The target is a phosphoesterase from Bacillota.

Target sequence: MRIGITGDTHGSAQAIRRILQQTPPIELWLHTGDYAADANRLHDATGIKTVRVRGNCDLLDDGSKFDEYLEIEGYKIWLTHGHRYIERNVQADLGYWAKQLGQDIVVFGHTHVPMAEYYAETLLVNPGSPSRPRGGSEPCFAVLTLQAGQTPQVEFFKV

Starting minibinder: RTYVLDAEAETPEGIRRARLVVETPAGASEAEDRRIVARAIMDFTEEYEEFHDALLRADKRLFDQ

Structure prediction before any mutation:
């Protein structure tokens, strides 16, 4: 299953259009927040199911939760913006709560810096930002490929 | 088992208190207990956001030793 991941889109319709020009076929979109409402553009343009969460800049209550939990191809996925959990160390802080929650994969945002790495047995995925990249990163998004019994694969796409 | 997580939150109206009581099945592993408690915290703090930080600290006092 191919899963598109973006976030920290900060109201940029252009960023969404560029994502859709660059993306391979996607079966599910995940949006990490900031702004959760930008996920509506993904769904409106594609008709593809989109799951989103509230970020720290999402001040209006639109019914989005801070945390969403999915199970895909036997992998337990925790979708969160991350801002409520990150204190001193992104990997260690998210890794602790992923373990407490029994999650295999954390999909998060907040930092605007792409990440795909393991902390212990947990895969940490940040798509970066397609509109406001930080840390010298390029504007990008991620695609997570999951298949039961196979190692998760993450690929970044420039926009 | 029974886990009790007490939390206080400072608000403009004063100190508010919450007690989260989580029961886990007899024979559950520690990993199962941690999962049940962590989800109860996250579910509770979706509605009672002011207690989020205090309840995360309470979880760590129980399990991060």
């Amino acid at each position: 299953m191919r899963i598109g991941i973006t976030g920290d889109t900060h109201g940029s319709a252009q960023a969404i259009r560029r994502i859709l020009q660059q993306t391979p076929p996607i079966e599910l979109w995940l949006h990490t927040g900031d702004y959760a409402a930008d996920a509506n553009r993904l769904h409106d343009a594609t008709g593809i199911k989109t799951v989103r969460v509230r970020g720290n800049c999402d001040l209006l209550d639109d019914g989005s939760k801070f945390d969403e939990y999915l199970e895909i191809e036997g992998y337990k996925i925790w979708l969160t913006h991350g801002h409520r959990y990150i204190e001193r160390n992104v990997q260690a802080d998210l890794g602790y709560w992923a373990k407490q929650l029994g999650q295999d994969i954390v999909v998060f945002g907040h930092t605007h810096v792409p990440m795909a790495e393991y902390y212990a047995e947990t895969l940490l995925v940040n798509p970066g930002s397609p509109s406001r990249p930080r840390g010298g990163s390029e504007p990008c998004f991620a695609v997570l490929t999951l298949q039961a019994g196979q190692t998760p694969q993450v690929e970044f796409f420039k926009v | 088992r029974t886990y009790v997580l007490d939390a206080e939150a400072e608000t403009p109206e004063g100190i508010r208190r919450a007690r989260l009581v989580v029961e886990t099945p007899a024979g559950a592993s520690e990993a199962e207990d941690r999962r049940i408690v962590a989800r109860a915290i996250m579910d509770f703090t979706e509605e009672y956001e002011e207690f989020h930080d205090a309840l995360l600290r309470a979880d760590k006092r129980l399990f991060d030793q």

Structures and outcomes alike are computed rather than measured, with each effect drawn from a comparison of predicted interfaces.

## Mutant 1

If His52Ser with Lys60Phe is tested, it should come out far behind the starting design, which remains the incumbent. In the binder's second helix, His52 originally hydrogen-bonds to target Arg84 and touches Tyr85, while Lys60 lies against target Tyr96 and Trp97. The mutant cannot be placed reliably, so neither swap can be singled out.

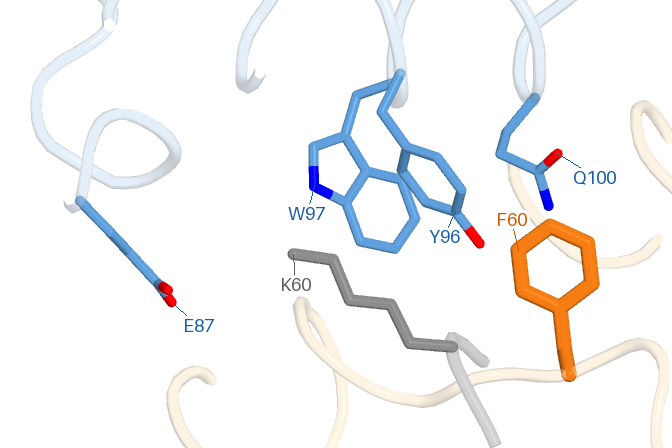
Lys60Phe laid onto the earlier pose, with the old side chain gray, the new one orange, and target Glu87, Tyr96, Trp97 and Gln100 blue. Here and below, any dashes link polar atoms that lie close in one sampled model; the description keeps to bonds found in a majority of the models.

## Mutant 2

According to the prediction, the Glu49Pro, Lys60Arg mutant binds better than the incumbent, and both swaps carry forward. Pro49 keeps the contact with target Phe66, while Arg60 keeps target Tyr96 but leaves Trp97. Binder Asp64 replaces Asp59 as hydrogen-bond partner to Tyr96, and His52 loses its bond to target Arg84. These mixed changes do not readily explain the gain.

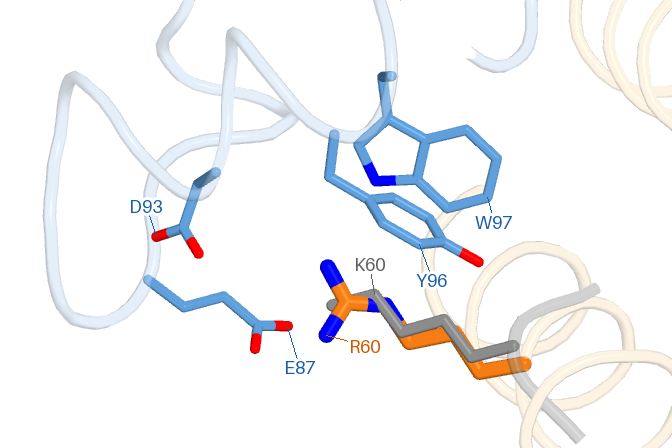
Lys60Arg beside target Glu87, Asp93, Tyr96 and Trp97.

## Mutant 3

Judged against the incumbent, the Thr24Val, His52Phe, Asp59Tyr mutant has a far firmer predicted hold, and all three swaps carry forward. Where Asp59 touched only target Trp97, Tyr59 spans Tyr96, Trp97 and Gln100 and hydrogen-bonds to the last. A ring plausibly suits this aromatic patch better than a carboxylate, though the swap is not isolated. Phe52 still meets target Arg84 and Tyr85, giving up a hydrogen bond to the latter, and position 24 makes no lasting contact.

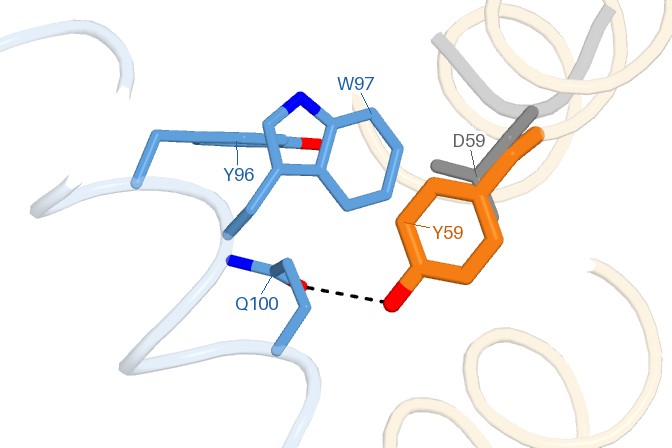
Asp59Tyr beside target Tyr96, Trp97 and Gln100.

## Mutant 4

If Ala38Tyr with Leu56Tyr is tested, it should fall far behind the incumbent. Ala38, in the first helix, sits against target Gln100 and Leu101, and Leu56, in the second, against target Tyr85 and Trp97. No dependable complex emerges, perhaps because one or both sites lack room for tyrosine.

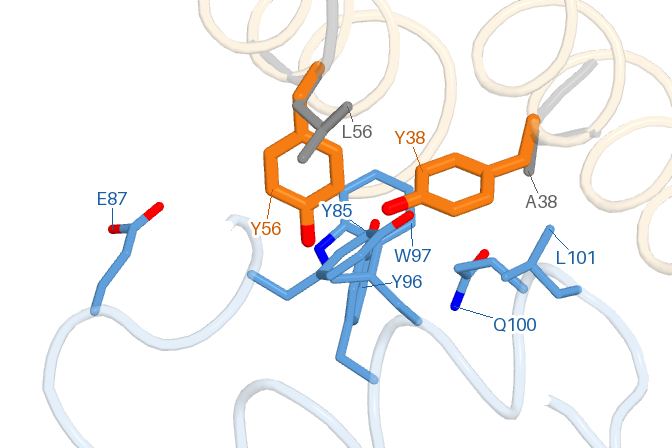
Ala38Tyr and Leu56Tyr laid onto the earlier pose, near target Tyr85, Trp97, Gln100 and Leu101.

## Mutant 5

The Arg39Leu, Glu46Phe, Pro49Asp mutant is predicted to bind far worse than the incumbent. Glu46, in the first helix, hydrogen-bonds to the backbone of target Phe66 and Asp67, whereas Phe46 merely touches target Lys65. That loss may outweigh Leu39's added contact with target Leu101 and Asp49's new salt bridge to target Arg84.

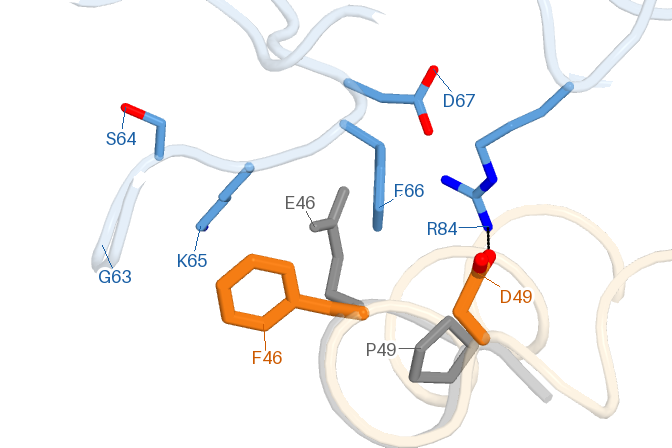
Glu46Phe and Pro49Asp beside target Lys65, Phe66, Asp67 and Arg84.

## Mutant 6

With Arg39Leu and Arg60Met, the modelled hold is far looser than the incumbent's. Both positions keep their partners, and Leu39 adds target Leu101 while Met60 adds target Trp97, so the contacts do not explain the drop. Arg39Leu also appears in mutant 5, which casts suspicion on it without isolating it.

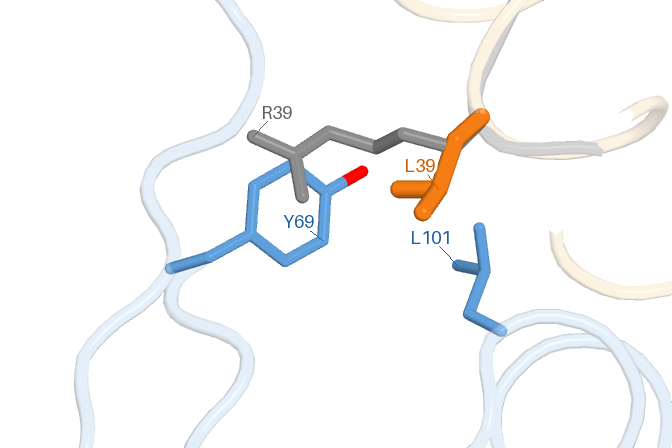
Arg39Leu beside target Tyr69 and Leu101.

## Mutant 7

Tested together, Arg34Lys, Phe52Asp and Asp53Ser should come out behind the incumbent. Lys34 loses arginine's hydrogen bond to target Gln100, and Asp52 trades packing against target Tyr85 for a salt bridge with Arg84, apparently too little compensation. Ser53 gives up only a glancing contact with that same arginine.

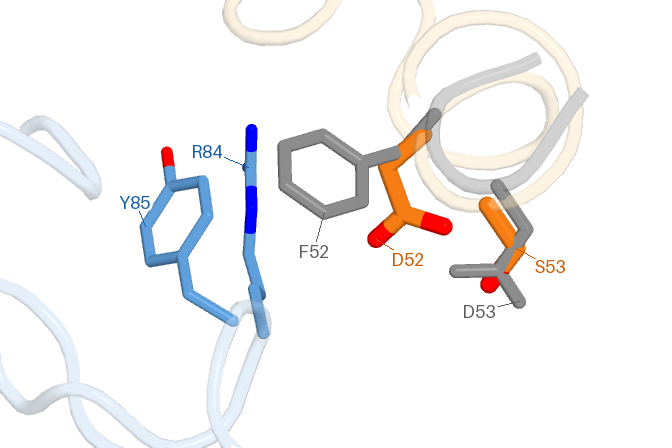
Phe52Asp and Asp53Ser beside target Arg84 and Tyr85.

## Mutant 8

According to the prediction, the Arg34His, Met42Gly, Glu46Asn mutant binds far worse than the incumbent. His34 preserves the bond to target Gln100, so the other swaps are likelier causes. Gly42 removes methionine's packing against target Tyr85, Trp97 and Leu101 and may weaken the first helix. Asn46 bonds to the target backbone at Phe66 but no longer at Asp67.

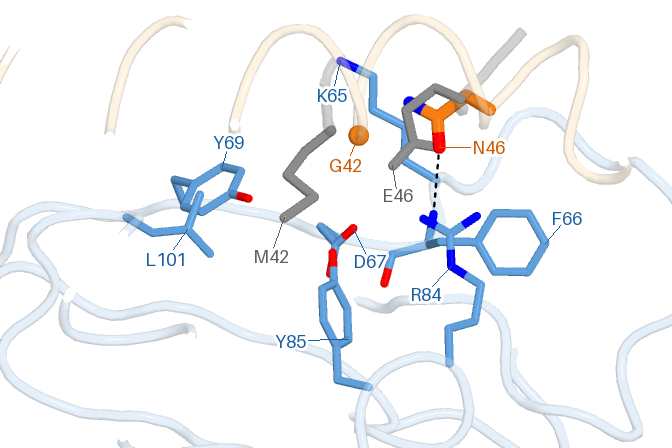
Glu46Asn and Met42Gly near target Phe66, Asp67, Tyr85 and Leu101.

## Mutant 9

Thr45Ser, Phe52His and Tyr59Phe leave the predicted hold about as firm as that of the incumbent, which stays. Ser45, like threonine, only grazes target Arg84, and His52 keeps target Arg84 and Tyr85. Phe59 covers the same patch as tyrosine without bonding to target Gln100, suggesting that the ring matters more than the hydroxyl.

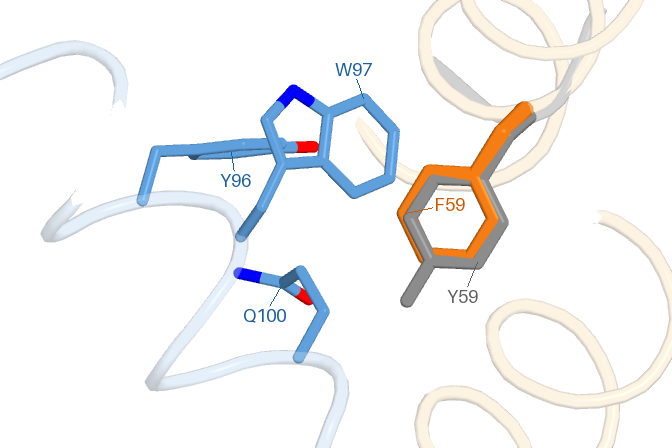
Tyr59Phe beside target Tyr96, Trp97 and Gln100.

## Mutant 10

If Phe52Leu, Leu56Lys and Tyr59Phe are tested together, they should finish about level with the incumbent, so none is kept. Leu52 and Lys56 both lose target Tyr85, while Phe59 again packs without a hydrogen bond. Lys56 may compensate: it still lies against target Trp97, bonds to the Arg84 backbone and forms a salt bridge with Glu87.

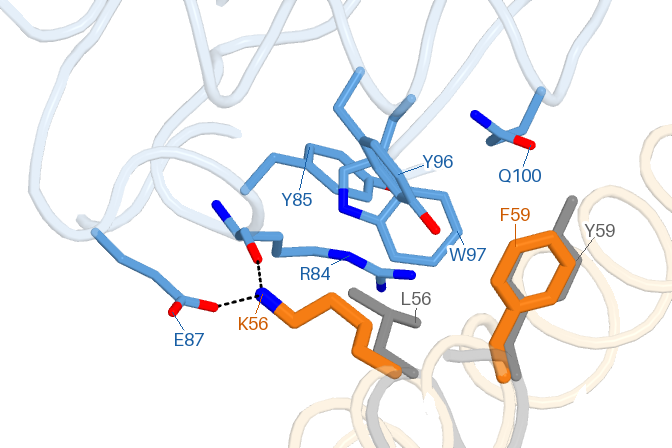
Tyr59Phe and Leu56Lys near target Arg84, Glu87, Tyr96 and Trp97.

## Mutant 11

The Ala54Gly, Leu56Lys mutant is predicted to bind much like the incumbent, which is retained. Position 54 has no stable target contact in either form. Lys56 again exchanges target Tyr85 for polar links to Arg84 and Glu87 while keeping Trp97, seemingly an even trade.

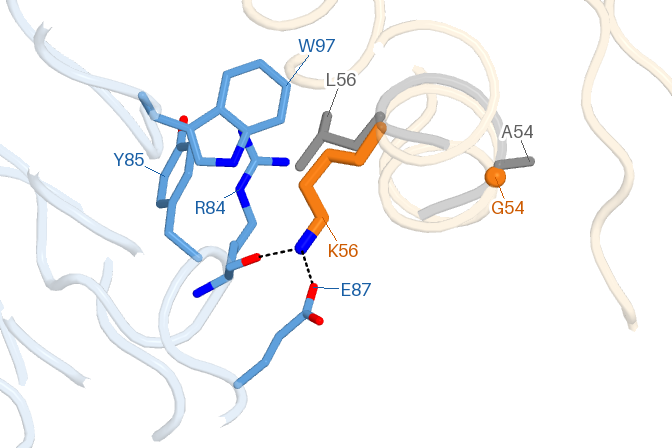
Leu56Lys and Ala54Gly with target Arg84, Tyr85, Glu87 and Trp97.

## Mutant 12

Judged against the incumbent, the Thr45Trp, Arg60Leu mutant has a far looser expected hold. Thr45 only brushes target Arg84, and Arg60 rests on target Tyr96. Tryptophan may crowd the interface, or leucine may substitute poorly for arginine, but the mutant's placement is too uncertain to tell.

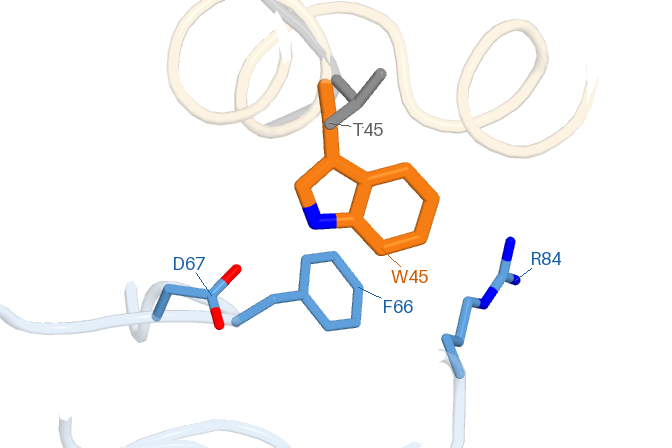
Thr45Trp near target Phe66, Asp67 and Arg84.

## Mutant 13

A test of Arg39Pro, Glu46Val and Leu56Phe should put the mutant far behind the incumbent. No trustworthy arrangement is found, leaving only inference. Proline replaces an arginine that touches target Tyr69 and may distort the first helix, valine cannot make glutamate's bonds to the target backbone, and phenylalanine may crowd target Tyr85 and Trp97.

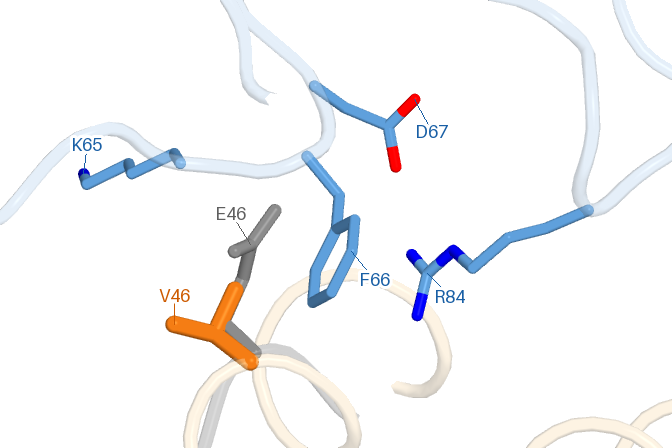
Glu46Val laid onto the earlier pose, near target Lys65, Phe66, Asp67 and Arg84.

## Mutant 14

According to the prediction, the Arg1Met, Tyr59Glu, Arg60Lys mutant binds far worse than the incumbent. Its contacts cannot be assigned with confidence. However, Arg1 has no persistent target contact and Lys60 was present at the start, so the likeliest cause is replacing the ring against target Tyr96 and Trp97 with a charge.

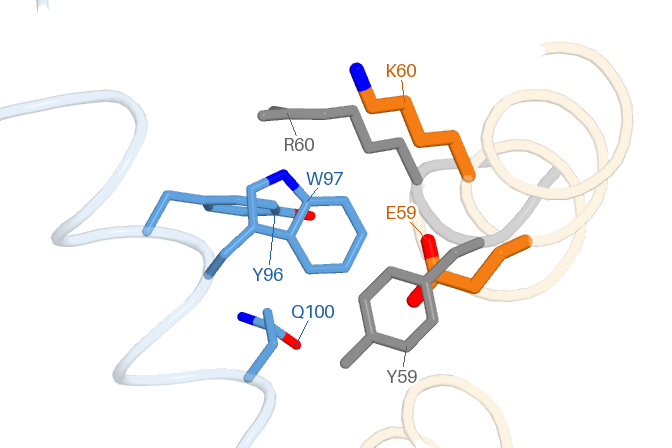
Tyr59Glu and Arg60Lys near target Tyr96, Trp97 and Gln100.

## Mutant 15

With Thr45Ser and Tyr59Phe, the computed hold is neither clearly firmer nor looser, and the incumbent stays. Ser45 now hydrogen-bonds to target Arg84, and Phe59 retains tyrosine's packing. Mutant 9 differs only by His52 and fares similarly, hinting that mutant 3 owes more to position 59 than to 52.

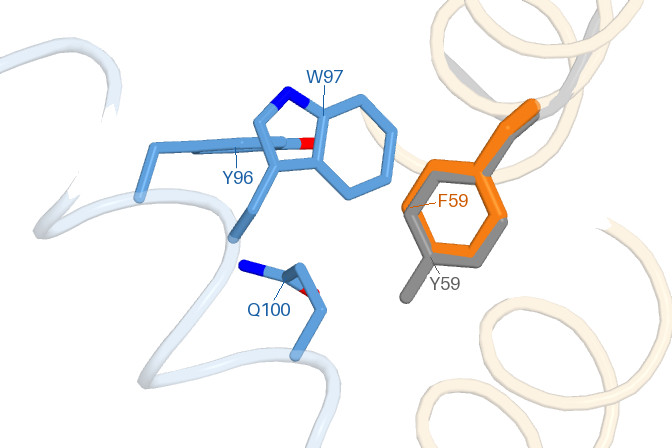
Tyr59Phe with target Tyr96, Trp97 and Gln100.

## Mutant 16

If Glu46Arg with Leu56Lys is tested, it should trail the incumbent by a wide margin. Lys56 repeats the contacts tolerated in mutants 10 and 11, which points to Arg46. This swap loses the backbone bonds to target Phe66 and Asp67 and brings a positive charge close to target Lys65.

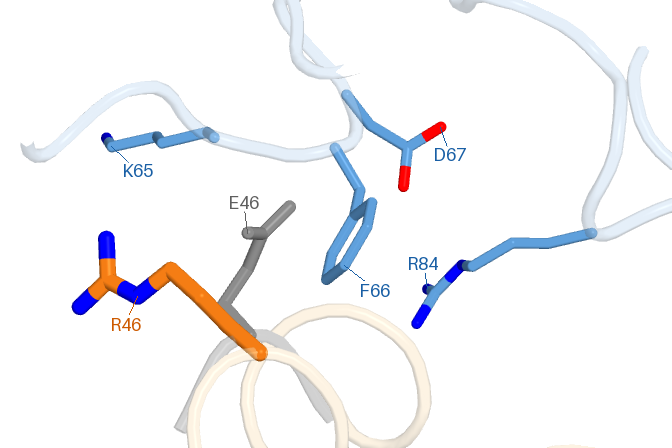
Glu46Arg beside target Lys65, Phe66, Asp67 and Arg84.

## Mutant 17

The Arg34Glu, Phe52Val, Arg60Tyr mutant is predicted to bind far worse than the incumbent. The swaps replace the binder's hydrogen-bond donor to target Gln100, its ring against Arg84 and Tyr85, and one of its contacts with Tyr96. Without a credible complex, the loss cannot be apportioned.

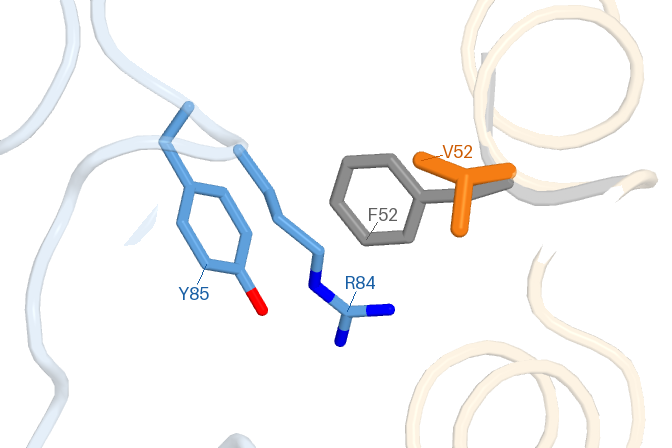
Phe52Val laid onto the earlier pose, near target Arg84 and Tyr85.

## What the target wants

The best design is mutant 3, predicted to bind far better than the start and carrying Thr24Val, Glu49Pro, His52Phe, Asp59Tyr and Lys60Arg.

Final sequence: RTYVLDAEAETPEGIRRARLVVEVPAGASEAEDRRIVARAIMDFTEEYPEFFDALLRAYRRLFDQ

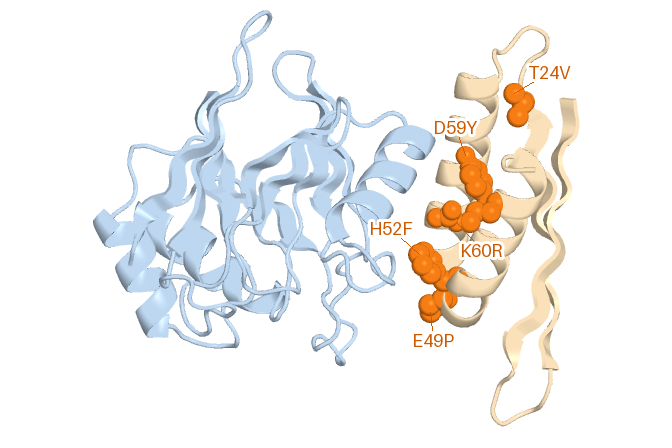
The final complex, with the target pale blue, the binder pale orange and side chains that differ from the start as orange spheres.

On the binder's second helix, the predictions favor tyrosine or phenylalanine at 59, spread across target Tyr96, Trp97 and Gln100. Position 52 accepts phenylalanine or histidine against target Arg84 and Tyr85, and leucine in one combination. Position 56 takes leucine or lysine, both able to reach target Trp97, while arginine is the best-supported choice at 60.

On the first helix, they favor Glu46 bonded to the backbone of target Phe66 and Asp67, despite the nearby like charge. They also favor keeping hydrophobic Met42, small Ala38, and Arg34 and Arg39 facing target Gln100 and Tyr69 respectively.

Because the swaps come in groups, the warnings are inferences: avoid acids at 52 and 59, large aromatics at 38, 45 and 56, hydrophobic or aromatic replacements at 39 and 60, glycine or proline on the first helix's contact face, and replacing Glu46. An added salt bridge or nonpolar contact does not by itself ensure better predicted binding.